# Fitting a nanobody to a surface of charges and hydrocarbon

How do you cover a protein surface where charged side chains sit right beside greasy ones? Hydrocarbon benefits from being buried, but a charge stripped of its water usually needs a partner in return. That was the problem posed by a largely helical site on a Dabb family protein from an uncultured Tateyamaria species. Every structure and every verdict on binding here came from computation, with no experiment behind it.

The target sequence: MDRVFDGLSILEANPHADVISVRKNTHNDALSDEVDVVVYAEFRDTDALEAYKAHPLYQKSIDIVRPLRDLRVAADITF

The starting binder, a nanobody of 118 residues: QVQLQESGGGLVQPGGSLRLSCIASGRTDDIYLEGWFRQVPGKERTFVSGIDSEDGDTYYVNSVKGRFTISRDRAKNTVYLQMNSLKPEDTAVYYCAAITGVNGGFYWGQGTQVTVSS

Numbering runs sequentially along each chain rather than by an antibody scheme. Mutations are always in the binder, and each trial was built on and compared with the working design, the best found up to that point.

In the starting model, the binder's framework did much of the touching. Its F37, R45 and W108 gathered around target D6, with R45 forming a salt bridge. Binder E44 paired with target K24, while F47 and V61 covered the target's helix between S9 and A13. The CDR loops reached mainly toward target K60 and I64.

## Trial 1: D52N+Y59N+G105T

With D52N+Y59N+G105T, predicted binding came out weaker than for the starting design. In CDR2, D52 had formed a salt bridge with target K60, and Y59 had lain against target H55, L57 and K60. Neutral N52 made no lasting contact, and the smaller N59 reached only L57. In CDR3, T105 lost the glycine's faint touch on target R3. Binder Y32 also let go of target D63, and new backbone hydrogen bonds elsewhere apparently could not compensate.

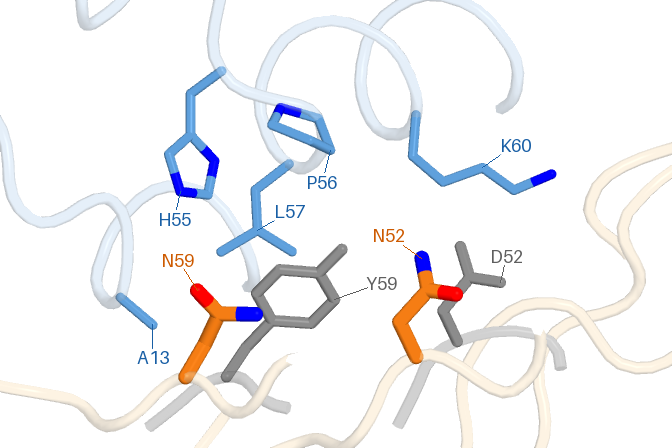
Y59N and D52N near target H55, L57 and K60, with old side chains gray, new ones orange and target residues blue. Each close-up shows one of several predicted models, with close polar atoms joined by dashes; the text follows the consensus of the predictions, so the two can differ.

## Trial 2: Y59S+G104S

Y59S+G104S gave what was likely a far poorer binder than the working design. No reliable bound arrangement emerged, so there were no new contacts to inspect. Serine is much too short to replace the ring at 59, whereas G104 in CDR3 had only grazed target R3 and I64. The lost ring was the more obvious suspect.

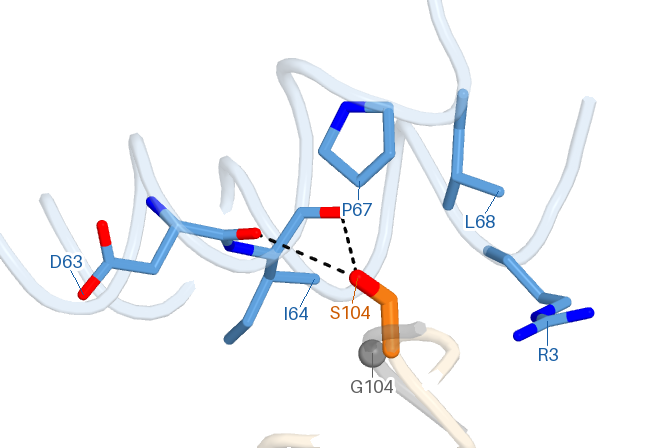
G104S with target R3, D63, I64 and P67.

## Trial 3: L33I+F106R

Introducing L33I+F106R sharply decreased the predicted affinity, and the complex could not be modelled with confidence. L33 in CDR1 had rested on target I10, and F106 in CDR3 on target R3, D6 and I64. Arginine might have paired with D6, but it also put a positive charge near R3 and removed a ring from I64. Isoleucine's earlier branching may have added a problem of shape.

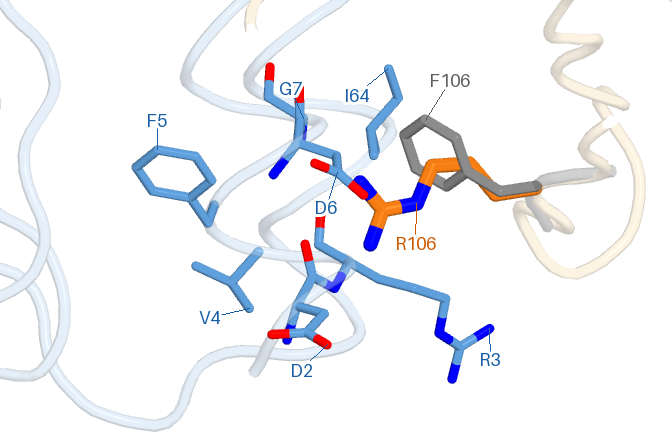
F106R laid onto the earlier design's pose, near target R3, D6 and I64.

## Trial 4: Y32L+F106W

On this prediction, Y32L+F106W would make binding weaker. Y32 in CDR1 had leaned on target K60 and D63 and hydrogen-bonded to D63. Leucine, with no hydroxyl, only brushed that area. W106 kept the phenylalanine's partners and added target G7, so the visible loss was at 32, although the larger ring was not necessarily harmless.

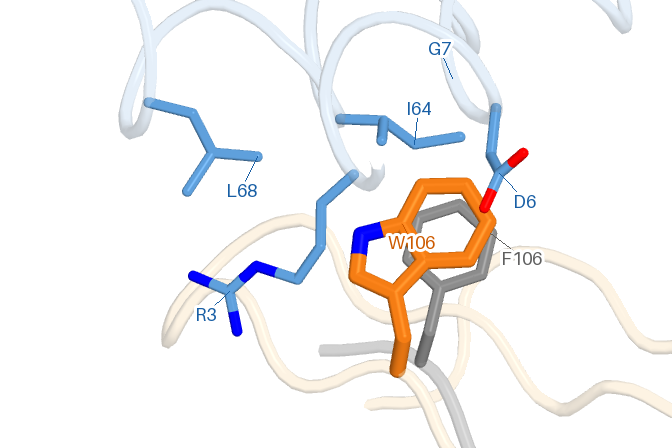
F106W among target R3, D6, G7 and I64.

## Trial 5: G104Y+F106E

G104Y+F106E seemed to hurt predicted binding. Y104 reached target D63, I64 and P67 and made a backbone hydrogen bond to target R3, much more than glycine had offered. But E106 gave up target I64 and placed its negative charge close to target D6. That repulsion may have outweighed anything the tyrosine gained.

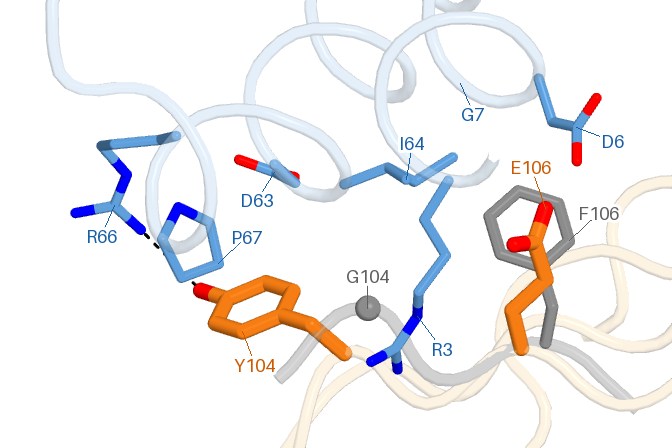
F106E and G104Y with target R3, D6, D63, I64 and P67.

## Trial 6: L33F+Y59K+I99Y

With L33F+Y59K+I99Y, computed binding came out much weaker, with no dependable placement on the target. Bulky rings replaced L33, beside target I10, and I99 in CDR3, beside target I64. Meanwhile, lysine at 59 brought a positive charge toward target K60. Crowding and repulsion were both plausible, and the trial could not separate them.

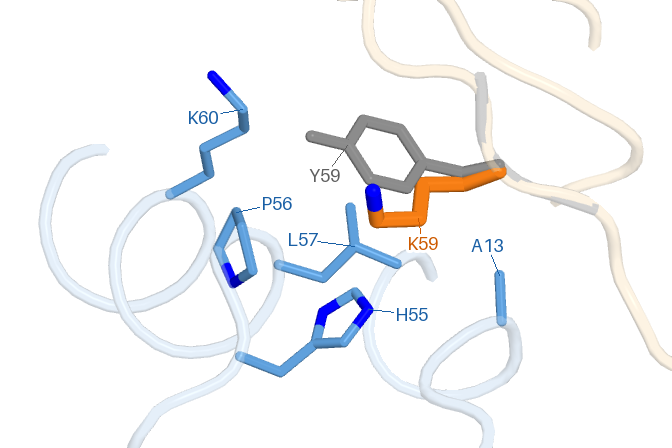
Y59K laid onto the earlier design's pose, near target H55, L57 and K60.

## Trial 7: G101S+V102S+G104W

G101S+V102S+G104W produced a likely better binder and became the working design. Of these CDR3 positions, 101 and 102 had no stable contact with the target before or after. W104, however, spread across target D63, I64 and P67, the patch that tyrosine had found in trial 5, this time with F106 intact. Burying that surface was the natural explanation, though the serines may have helped by shaping the loop.

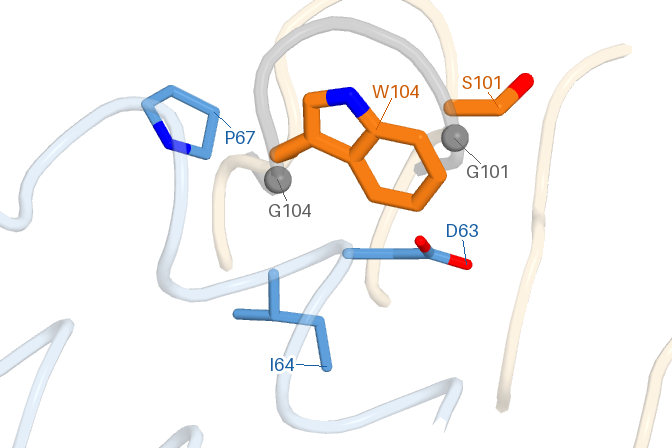
G104W and G101S with target D63, I64 and P67.

## Trial 8: Y32F+Y59H+I99V

Introducing Y32F+Y59H+I99V decreased the modelled affinity. F32 sat against target K60 and I64 but could not hydrogen-bond to target D63. The smaller, more polar ring of H59 retained only target L57. V99 still touched target I64, although binder W104 slipped off it. Each substitution looked conservative, yet together they thinned the interface.

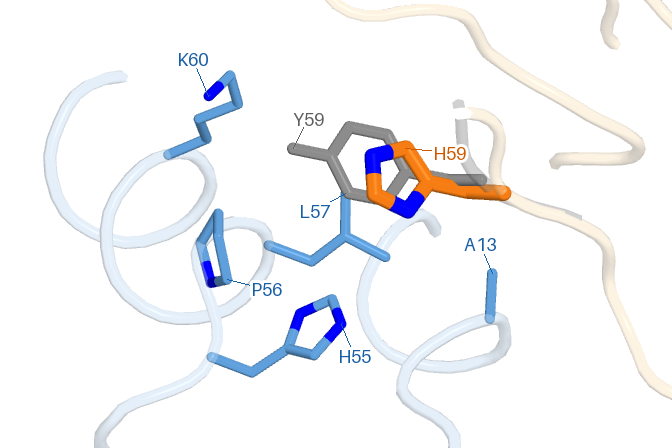
Y59H with target H55, L57 and K60.

## Trial 9: Y59I+I99N

On this prediction, Y59I+I99N would make binding far weaker, and no trustworthy complex was found. Isoleucine kept position 59 hydrophobic but lacked the flat face that had spanned target H55, L57 and K60. Asparagine put a polar amide where I99 had met the hydrocarbon of target I64. Either could have been responsible.

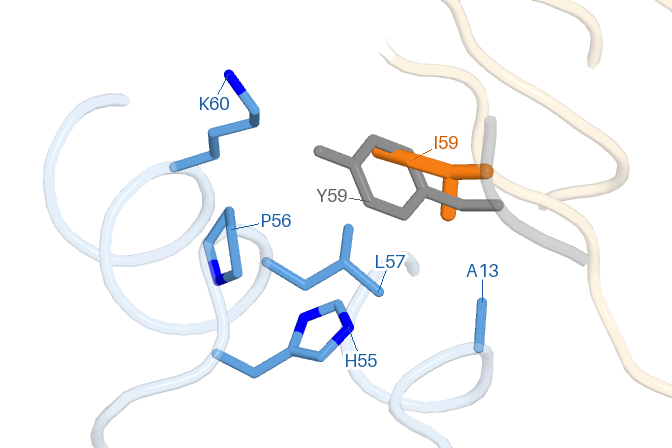
Y59I near target H55, L57 and K60.

## Trial 10: Y59E+F106Y

Y59E+F106Y seemed to do serious harm to predicted binding, leaving the binder's position uncertain. Glutamate might have attracted target K60, but it offered target L57 a charge in place of a ring. In the working design, F106 lay against target R3, D6, G7 and I64, where an added hydroxyl may have been hard to accommodate.

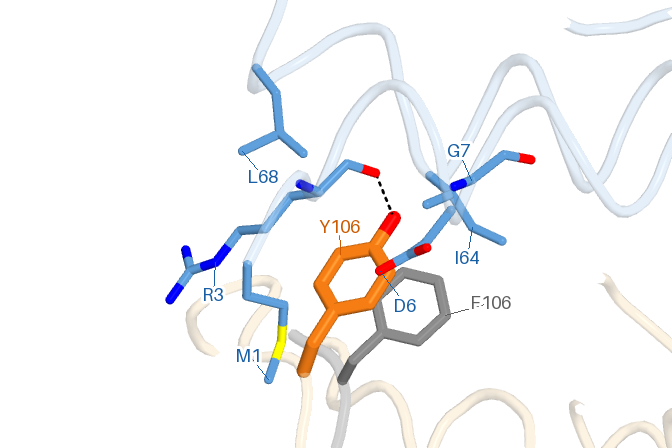
F106Y among target R3, D6, G7 and I64.

## Trial 11: D52E+F106V

With D52E+F106V, binding was expected to be much weaker, and again the model settled on no convincing complex. Glutamate preserved the charge that paired with target K60 but lengthened its reach, and salt bridges depend on geometry. Valine was probably too small to span the gap from target D6 to I64 as F106 had.

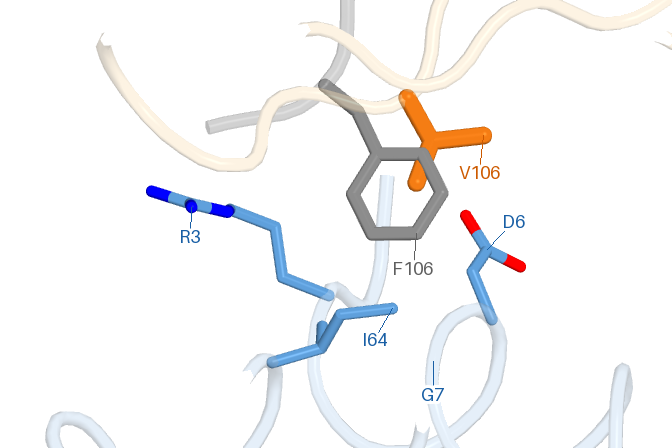
F106V with target R3, D6, G7 and I64.

## Trial 12: Y32D+G105N

Y32D+G105N made a likely better binder, and both mutations joined the working design. D32 traded the tyrosine's contacts, including its hydrogen bond to target D63, for a salt bridge with target K60. N105 turned a glancing contact with target R3 into a hydrogen bond. In the framework, T46 met target F5 and the backbone of F47 bonded to target S9, while binder Y59 lost touch with K60.

Notice the contrast with leucine and phenylalanine at 32, which had removed a polar interaction without supplying another. Aspartate supplied one, though it shared any credit with N105.

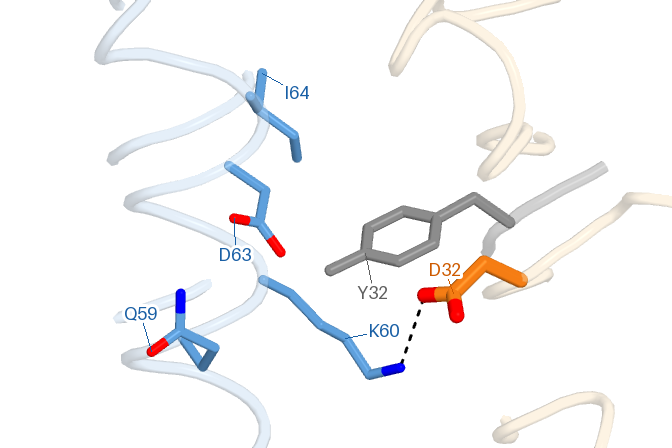
Y32D with target K60, D63 and I64.

## Trial 13: S53L+W104N

Introducing S53L+W104N left the predicted affinity about unchanged, and the pair was not kept. Position 53 in CDR2 stayed clear of the target. N104 held the contacts with target D63 and I64 and hydrogen-bonded to target K60, but lacked the backbone bond to target R3 that W104 had by then acquired. Binder I99 gained contact with K60 as D52 lost its salt bridge. The exchanges appeared to balance, suggesting that a ring was not essential at 104.

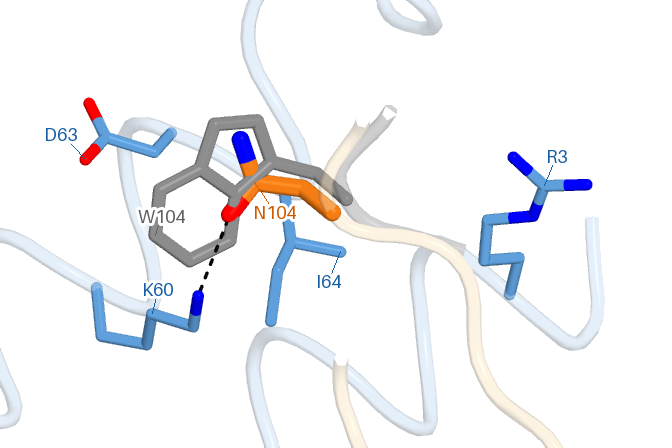
W104N with target R3, K60, D63 and I64.

## Trial 14: D32N+Y59K

On this prediction, D32N+Y59K would make binding far weaker, with no credible docking to examine. Asparagine removed the charge that paired with target K60. Lysine took away the ring against target H55 and L57 and added a positive charge. Both changes plausibly made the binder less welcoming to K60.

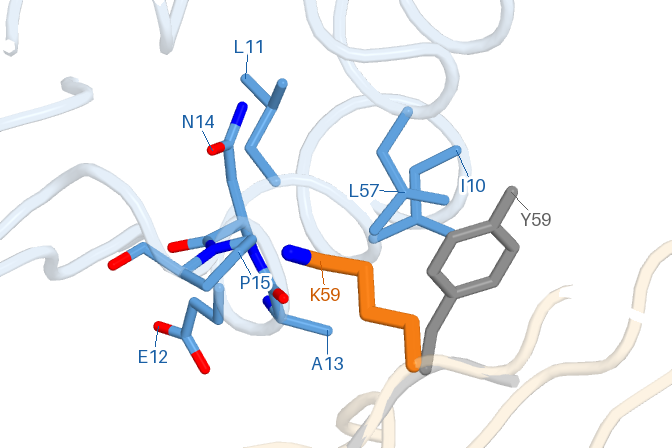
Y59K laid onto the earlier design's pose, near target A13, P15 and L57.

## Trial 15: L33F+W104G

L33F+W104G seemed to hurt computed binding. By now L33 lay against target K60, and F33 kept that contact while adding target L57. G104 retained the backbone bond to target R3 but left target D63 and I64, and binder T46 drew away from target F5. Since asparagine had kept those contacts at 104 with no evident cost, the missing side chain was a likely cause.

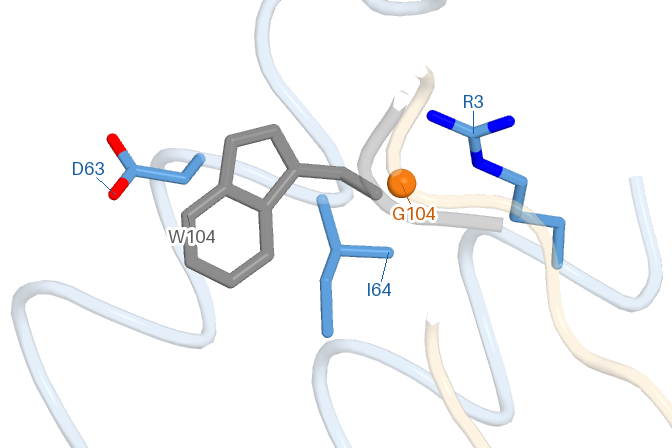
W104G with target R3, D63 and I64.

## Trial 16: Y59F+I99L

With Y59F+I99L, predicted binding came out stronger, and both mutations were kept. F59 preserved the contacts with target H55 and L57, suggesting that the ring mattered more than the hydroxyl. L99 stayed on target I64 and also reached K60, whose long side chain offers hydrocarbon as well as charge. The gain came despite binder N103, W104 and F106 losing contacts with target R3, so the contacts explained it only in part.

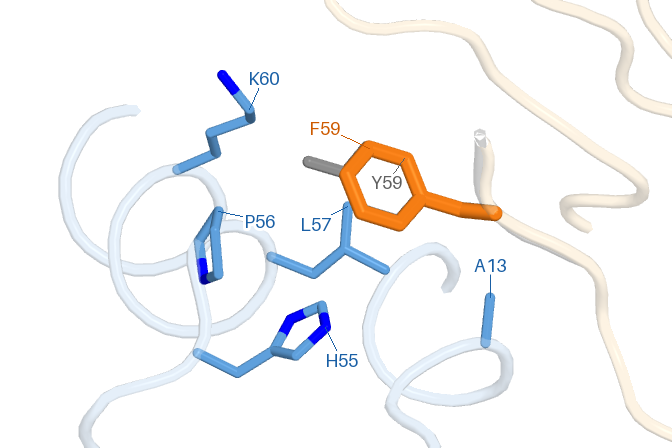
Y59F with target H55, L57 and K60.

## What this target asks of a binder

The best design overall came from trial 16 and carried Y32D+Y59F+I99L+G101S+V102S+G104W+G105N. It was predicted to bind far better than the starting nanobody, with a confidently modelled interface.

Its sequence: QVQLQESGGGLVQPGGSLRLSCIASGRTDDIDLEGWFRQVPGKERTFVSGIDSEDGDTFYVNSVKGRFTISRDRAKNTVYLQMNSLKPEDTAVYYCAALTSSNWNFYWGQGTQVTVSS

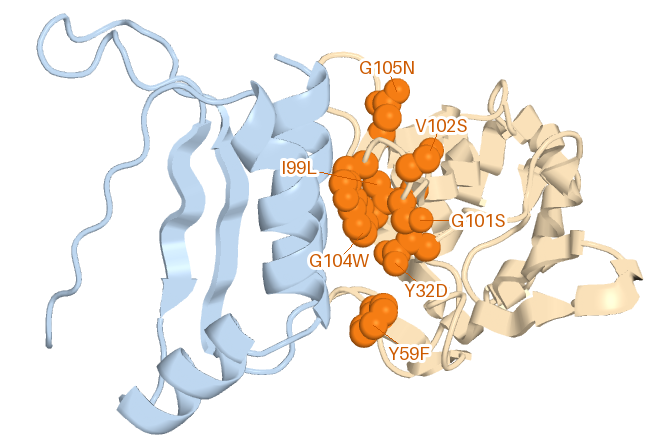
The whole final complex, with the target pale blue, the binder pale orange and side chains that differ from the start as orange spheres.

Because mutations always came in groups, the lessons for single positions remain inferences. The predictions favored surrounding target K60 with both kinds of chemistry: aspartates at binder 32 and 52 for its charge, and leucines at 33 and 99 for its hydrocarbon. They favored covering target I64 with L99, F106 and a side chain at 104, where tryptophan and asparagine fared similarly. Binder 59 did best with phenylalanine or tyrosine against target H55 and L57, and N105 offered a hydrogen bond to target R3.

The framework contacts persisted but were never tested by mutation. Binder F37, R45 and W108 met target D6, E44 paired with target K24, and F47 and V61 covered the helix around target A13.

The predictions argued against small, aliphatic, polar or charged replacements at 59, and against losing the aspartate at 52. Every variant that replaced F106 also fared worse, including one that set an acid beside target D6. The favored binder kept its six-membered rings at 59 and 106, filled the space beside target I64, and gave the nearby positive charges polar partners.